Designing a minibinder against elongation factor 1-beta

A leucine at the very end of the target chain offered a binder both a greasy side chain and backbone atoms for hydrogen bonding. It lay beside a set of strands carrying hydrophobic and charged residues. The target was elongation factor 1-beta from candidate division MSBL1, or possibly one domain of it. No experiments stood behind the structures or binding outcomes described here; all were predictions.

Target sequence: MSEVAVTLQIMPDGTEIDLDKLEEKVKKAIEVESLKREPVAFGLESLRVITVIPDASGGTDKIEEKILAIDGVQNVKVTDVRRLL

Starting binder, 92 residues: MSLEELLEMIKELVDILKKEMGREEFSEEFEELFDEFIEKLKEFAKSPELFREVMRSFQIHMIAKGVDESPKLVKKFFEKLKELEREIEENN

Structure prediction before any mutation:
């Protein structure tokens, strides 16, 4: 089975967003292989998430839609896509 | 030998790859650590499934550190890993 690792940068709406809860929602919405916080401004951090999907998925649109549907998410960006061995 | 020890070796190997991925051949530093990693991995990973789990961790660390797969040296590295995978599968 061919799988693809997709890296997402998830921007919260603002500094008031509870990142612990946002991480929980992300983990429930998609399969998370790696997650870390990245500072982007004073008091604001983004989440960098690596997820794995089947190569036959036809792209990243579905996981982007799932993440955008989460309350507290301003934006999601795909920053890397790679096939896994 | 433990999985944690293998994961620490992966981090070190990825750091070296990141520094040296523009080269055409592996450094002596990389080759020595890689040979040691391979010997320990063979002792630890008795099944193809366990081997693939370790390799997935390797690739995730490469992605997290921004190590690109396009350089020739990184492609040579993956070729060596594929050969090892076949060897492990043949021994099961």

The starting binder met the target mainly through helix 3, which carried R56, Q59, I60 and I63. The following loop lay against target R82, and helix 4 reached the terminal leucine, target L85. Each round applied a few swaps to the baseline, meaning the best design up to that point. Target residues are marked as such, and all others belong to the binder.

In round 1, Q59I, I60V and K82Y together appeared detrimental to predicted binding. Q59 had rested on target L84 and L85 and hydrogen bonded to the latter's backbone. I60 had covered target E33 and I50, while K82 touched target L85. The variant could not be placed reliably and was dropped. Isoleucine's side chain cannot hydrogen bond, which suggested one cause, though no swap was isolated.

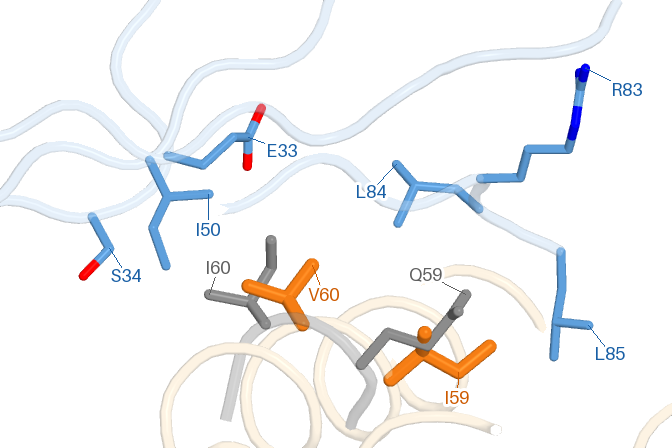
Q59I and I60V laid onto the earlier pose near target E33, I50, L84 and L85, with old side chains gray, new ones orange and target residues blue. Dashes in these pictures mark polar contacts in a single prediction; the description keeps to bonds found in a majority of the models.

Round 2 brought K42R, F78L and K82E, and this variant was predicted to bind better. Position 42, on helix 2, made no lasting target contact with either side chain. On helix 4, the smaller L78 gave up the phenylalanine's packing against target L85, while E82 touched that leucine as the lysine had. The contacts did not explain the gain. All three swaps entered the baseline.

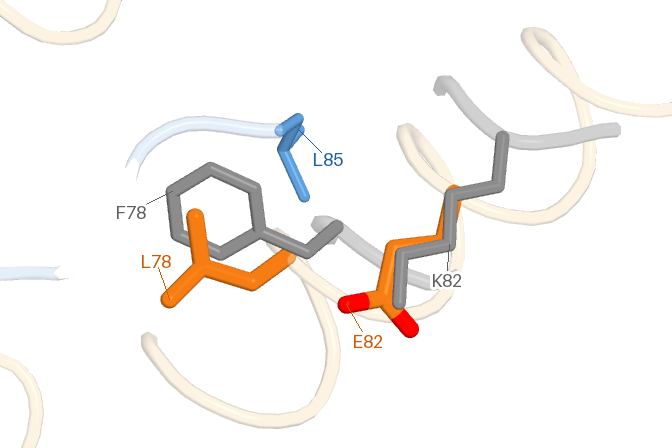
K82E and F78L beside target L85.

With Q59Y and D68E in round 3, modelled binding appeared greatly diminished. D68 had only grazed target R82, whereas Q59 had held the target's tail. No dependable complex emerged, and the baseline stood. A bulky tyrosine ring probably could not reproduce the glutamine's hydrogen bond in the same space.

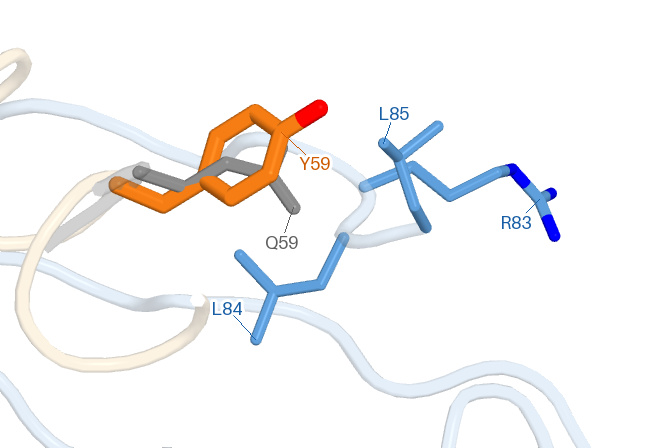
Q59Y near target R83, L84 and L85.

The E69D and E82Q swaps of round 4 were neutral for predicted binding. Shortening the acid at loop position 69 reduced its packing against target R82 to a glancing touch, and Q82 still leaned on target L85. A negative charge at binder position 82 therefore seemed dispensable. Neither swap was kept.

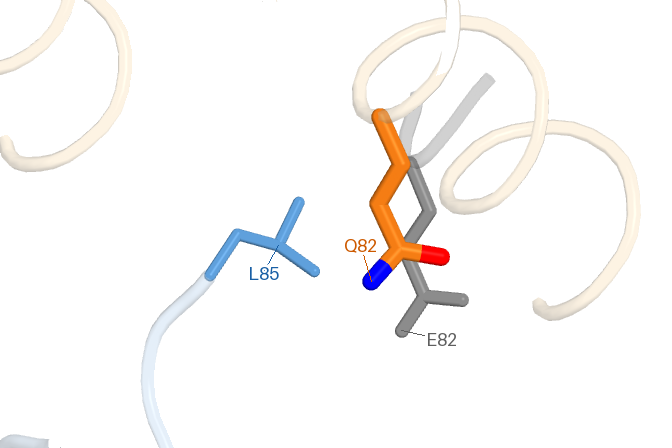
E82Q next to target L85.

In round 5, I63T, V67E and E82I appeared highly detrimental to computed binding. I63 had sat against target I50 and R82, V67 had made a backbone hydrogen bond with that arginine, and E82 had touched target L85. The variant had no trustworthy placement and was discarded. Threonine may have been too small and polar to cover target I50, though the other swaps could have contributed.

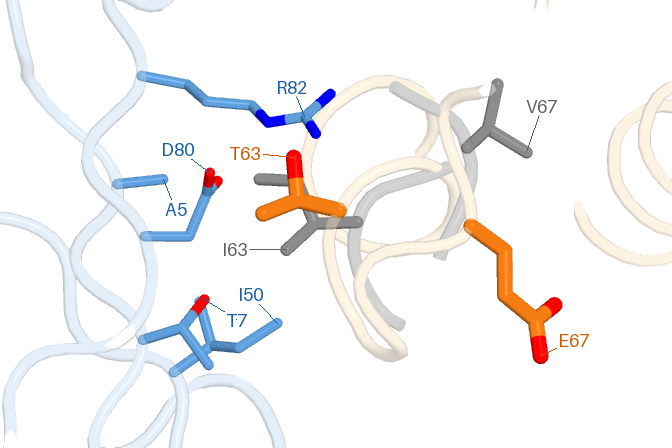
I63T and V67E with target T7, I50, D80 and R82.

The round 6 variant, carrying D68T, E69G and L81M, was predicted to bind worse. T68 settled against target R82, M81 kept the contact with target L85, and I60 reached target L84. However, G69 only brushed target R82, and the V67 backbone hydrogen bond to it disappeared. A flexible glycine may have loosened the loop. The baseline was unchanged.

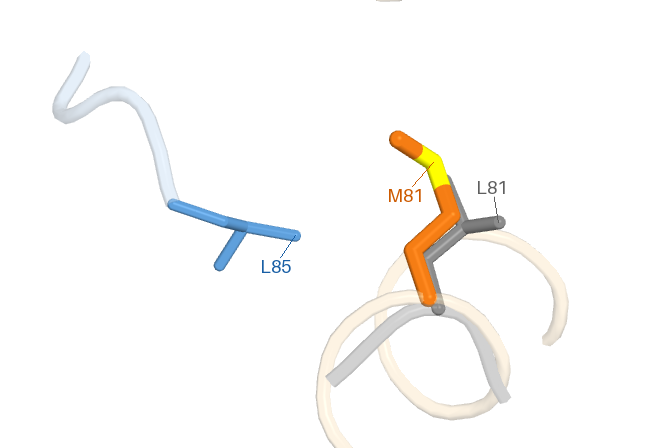
L81M alongside target L85.

In the presence of Q59M, D68G and E69S in round 7, predicted binding fell sharply. These swaps replaced the glutamine on the target's tail and both loop acids near target R82, and no reliable pose remained. Methionine is about as long as glutamine but lacks its amide, so the result fitted a need for hydrogen bonding at position 59 without excluding damage to the loop. Nothing was carried forward.

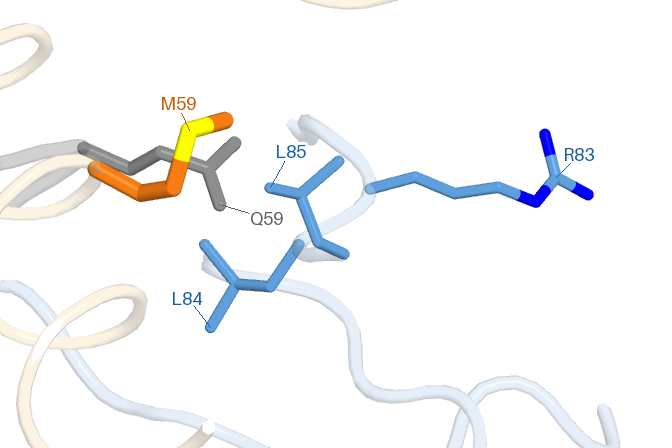
Q59M beside target R83, L84 and L85.

The Q59L, E69Q and L81I swaps of round 8 badly hurt modelled binding. E69 had lain against target R82, and both Q59 and L81 had met the target's tail. The rejected variant's position was too uncertain to assign new contacts. Like isoleucine and methionine, leucine could offer the target leucines a greasy surface, but presumably left the neighbouring backbone without a partner.

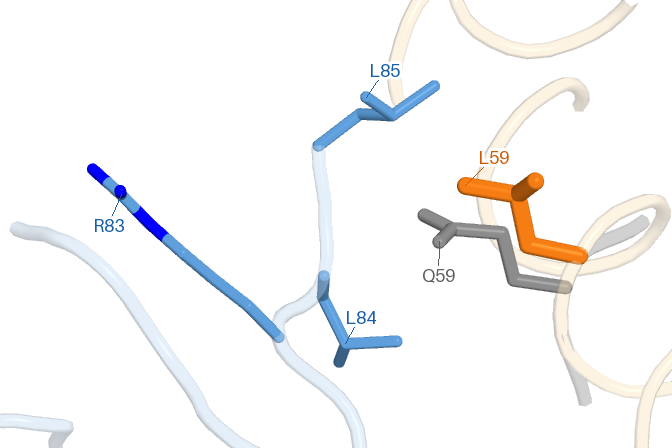
Q59L laid onto the earlier pose near target R83, L84 and L85.

In round 9, R52K, A64E and E85K appeared highly beneficial to predicted binding. Where R52 had made no stable contact, K52 formed a salt bridge with target E3 and a hydrogen bond to the backbone of target M1. A64 had offered a backbone hydrogen bond to target K36; E64 paired with that lysine's charge and hydrogen bonded to target S34. K85 packed against target L85, which E85 had scarcely reached.

Elsewhere, M55 gained packing on target L85 as Q59 lost it, and E69 formed a salt bridge with target R82. Matching charges around the hydrophobic centre plausibly drove the gain, although no single swap could claim it. All three joined the baseline.

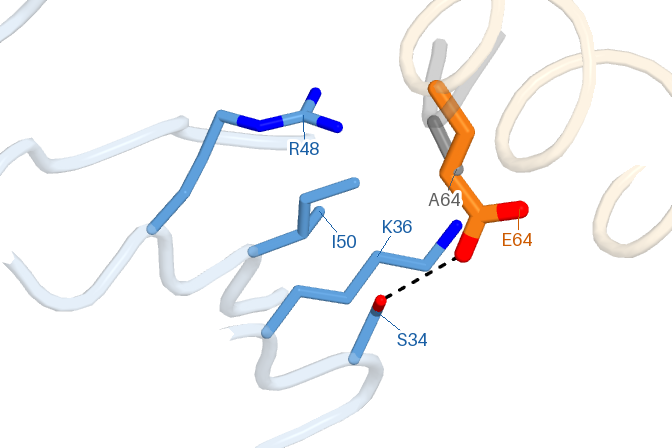
A64E among target S34, K36, R48 and I50.

Round 10 introduced I63Y and L81R, and the variant was expected to bind far worse. I63 had nestled among target T7, I50 and R82, while L81 by now only skimmed target L85. No convincing complex formed, and the baseline held. Given those earlier contacts, crowding by the tyrosine ring seemed the likelier cause.

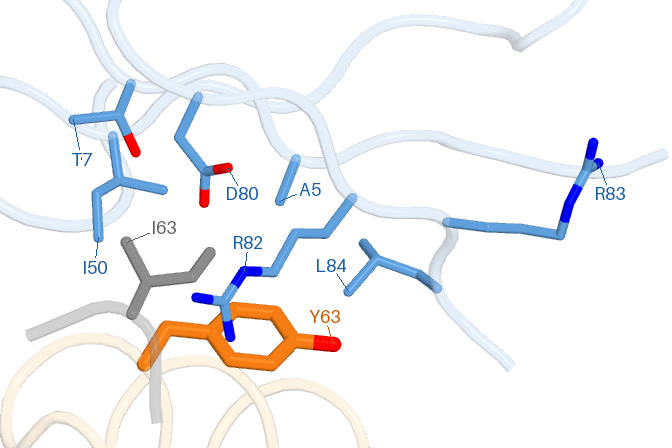
I63Y facing target A5, T7, I50 and R82.

With K52H, I60W and E69D in round 11, computed binding appeared much diminished. W60 retained the contacts with target E33 and I50 and spread onto target A5, V52 and L84, and D69 kept the salt bridge to target R82. But H52 lost the links to target M1 and E3, R56 left target V52, and E64 lost its bond to target S34. The large indole may have added packing at the expense of nearby polar contacts, or losing the lysine may have mattered more. The swaps were dropped.

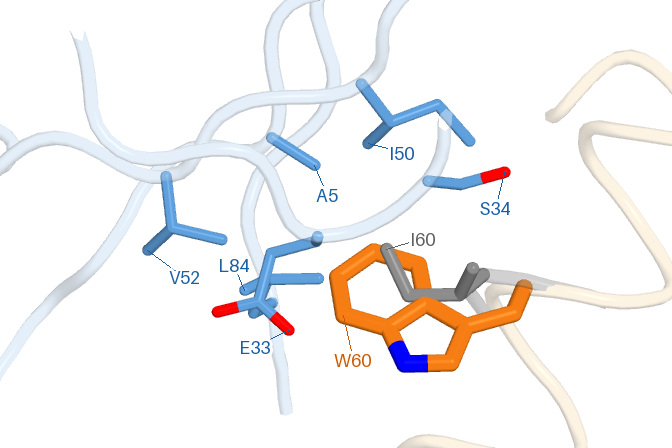
I60W with target A5, E33, I50, V52 and L84.

The K52F, R56N and D68A swaps of round 12 severely hurt predicted binding. K52 and R56 had both paired with target E3, and R56 also with target E33. Removing both positive charges probably stranded those acids. Alanine eliminated the like-charge pairing of D68 with target D80, but any benefit was hidden, since the variant could not be placed with confidence. It was set aside.

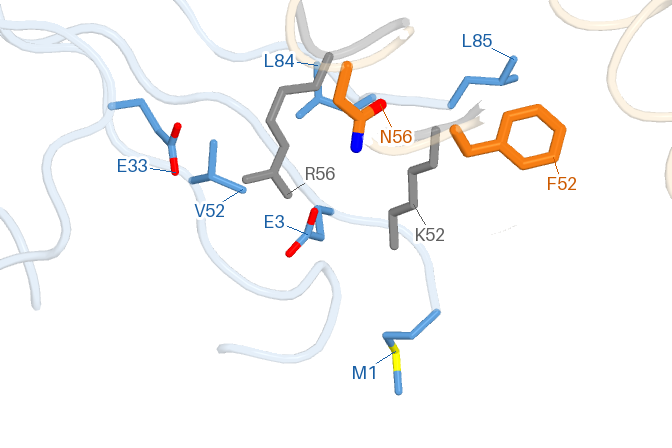
R56N and K52F near target M1, E3, E33 and V52.

In round 13, M55K, I63M and E64D appeared strongly detrimental to modelled binding. K55 stayed on target L85 and bonded to its backbone. M63 kept target I50 and R82, traded target T7 for target A5 and D80, and made a backbone hydrogen bond with target R48. The shorter D64 held target S34 but moved its salt bridge from target K36 to target R48. Meanwhile, K52 lost its bond to target M1, and E69 its salt bridge to target R82. The rearranged contacts seemed a poor exchange, and the baseline stayed.

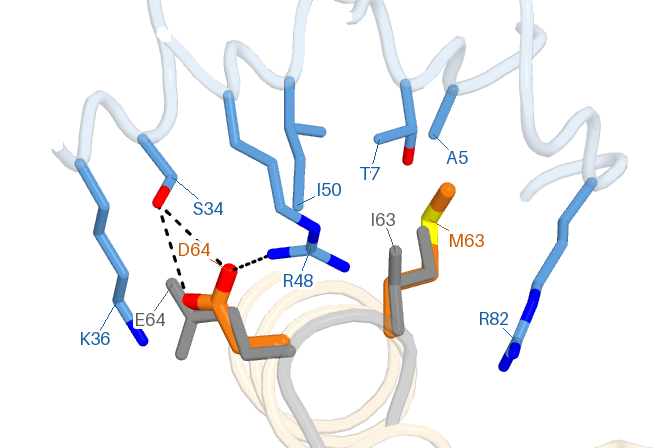
I63M and E64D among target T7, S34, K36, R48 and I50.

The round 14 variant, with I63Y and K85L, was predicted to bind much worse. It replaced the isoleucine lying on target T7, I50 and R82 and the lysine lying on target L85, yielded no credible pose, and was rejected. Tyrosine had now fared badly with two different partners, strengthening the inference that position 63 had no room for it.

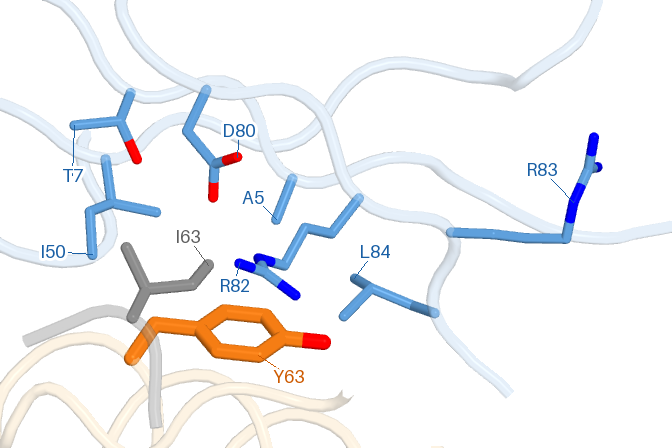
I63Y near target T7, I50, D80 and R82.

In the presence of M55L, R56Q and E64A in round 15, predicted binding appeared diminished. L55 hardly reached target L85. Q56 hydrogen bonded to target E3 and the backbone of target L85 and touched target L84, but the arginine's salt bridges were gone. A64 merely grazed target S34, K36 and I50. Neutral side chains apparently could not replace the charge pairs, and none was kept.

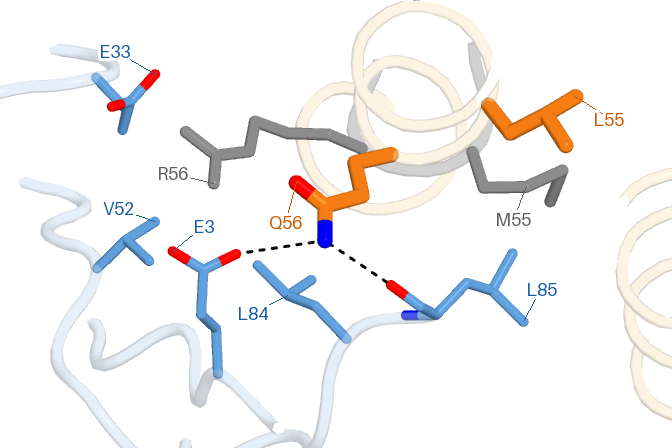
R56Q and M55L beside target E3, E33, L84 and L85.

The Q59L, I63V and L78F swaps of round 16 greatly hurt computed binding. In the baseline, Q59 bonded to the backbone of target R83 and L85, I63 covered target T7, I50 and R82, and L78 lightly touched target L85. The variant found no reliable position and was dropped. Losing the amide while shrinking the hydrophobic side chain a turn away probably undermined helix 3's fit, and restoring F78 did not rescue it.

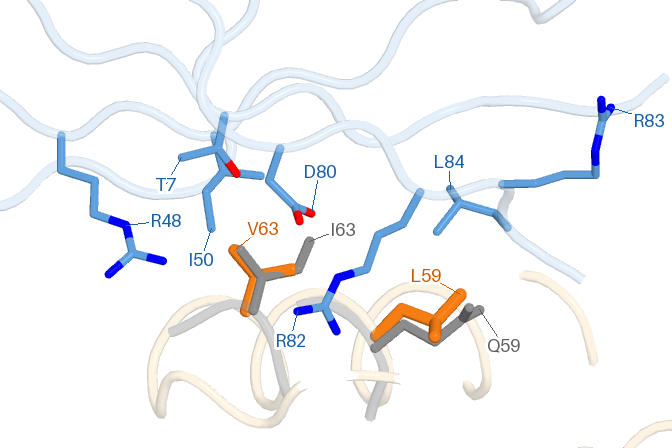
I63V and Q59L with target T7, I50, R82, R83 and L84.

In round 17, P48V and I60V appeared beneficial to predicted binding. V60 lay on target E33 and I50 just as isoleucine had, and position 48 made no persistent contact before or after, so the contacts left the gain unexplained. Replacing proline or trimming position 60 may have subtly reseated helix 3. Both swaps entered the baseline, suggesting that I60V had not been the main problem in round 1.

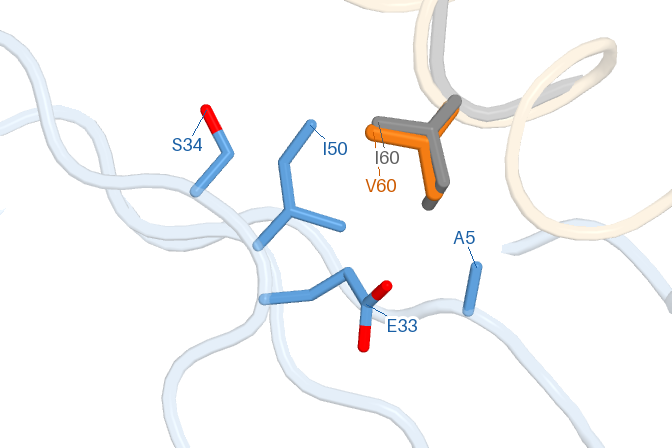
I60V next to target A5, E33, S34 and I50.

Round 18 brought D15E and M62E, and the variant was predicted to bind far worse. Position 15, on helix 1, had no regular target contact in either form, and E62 lost the methionine's faint touch on target R82. V67 and E69 both lost their hold on that arginine, while D68 gained packing and a salt bridge there. A charge in place of the hydrophobic M62 may have disturbed the adjoining loop. Neither swap was kept.

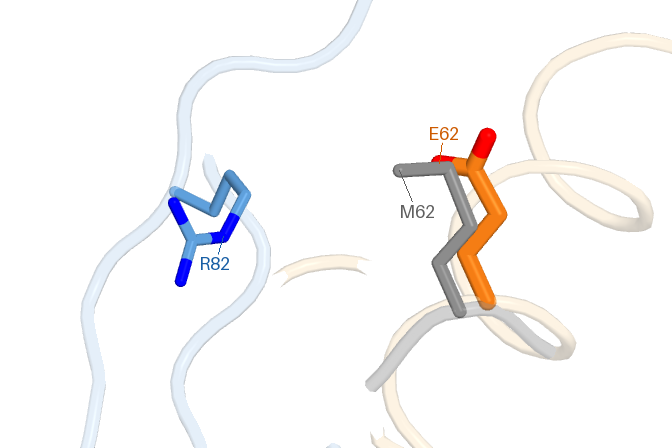
M62E near target R82.

The best design overall came from round 17 and was predicted, with a confident interface, to bind far better than the start. It carried K42R, P48V, R52K, I60V, A64E, F78L, K82E and E85K.

Final binder: MSLEELLEMIKELVDILKKEMGREEFSEEFEELFDEFIEKLREFAKSVELFKEVMRSFQVHMIEKGVDESPKLVKKFLEKLEELKREIEENN

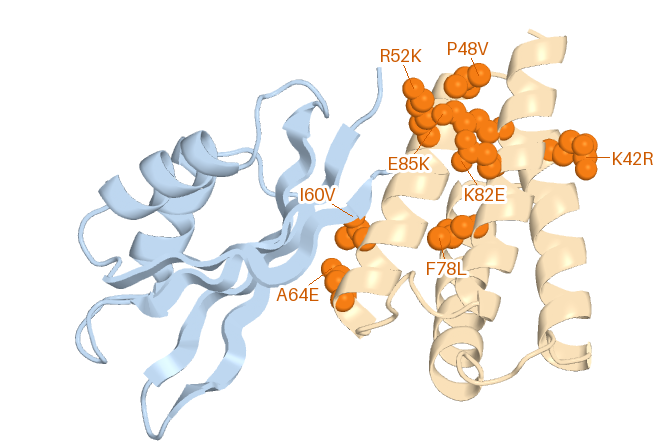
The whole final complex, with the target pale blue, the binder pale orange and side chains that differ from the start as orange spheres.

Against this target, the predictions favored a helix with a compact hydrophobic centre: valine or isoleucine at 60 over target E33 and I50, and isoleucine at 63 against target T7, I50 and R82. They favored glutamine at 59 to hydrogen bond with the backbone of the target's tail, with the long side chains of M55 and K85 against target L85. Around this centre they favored complementary charges, with R56 facing target E3 and E33, E64 reaching target K36 and S34, and E69 on target R82 beside the V67 backbone bond. Lysine at 52 was less certain, since its contacts were not among those of the final interface.

The predictions disfavored variants that replaced Q59, put large aromatics at 60 or 63, otherwise altered I63, neutralized R56, shortened E64, charged position 62 or put glycine in the loop. Because the swaps always came in groups, these were inferences, best supported by the repeated results for Q59 and I63.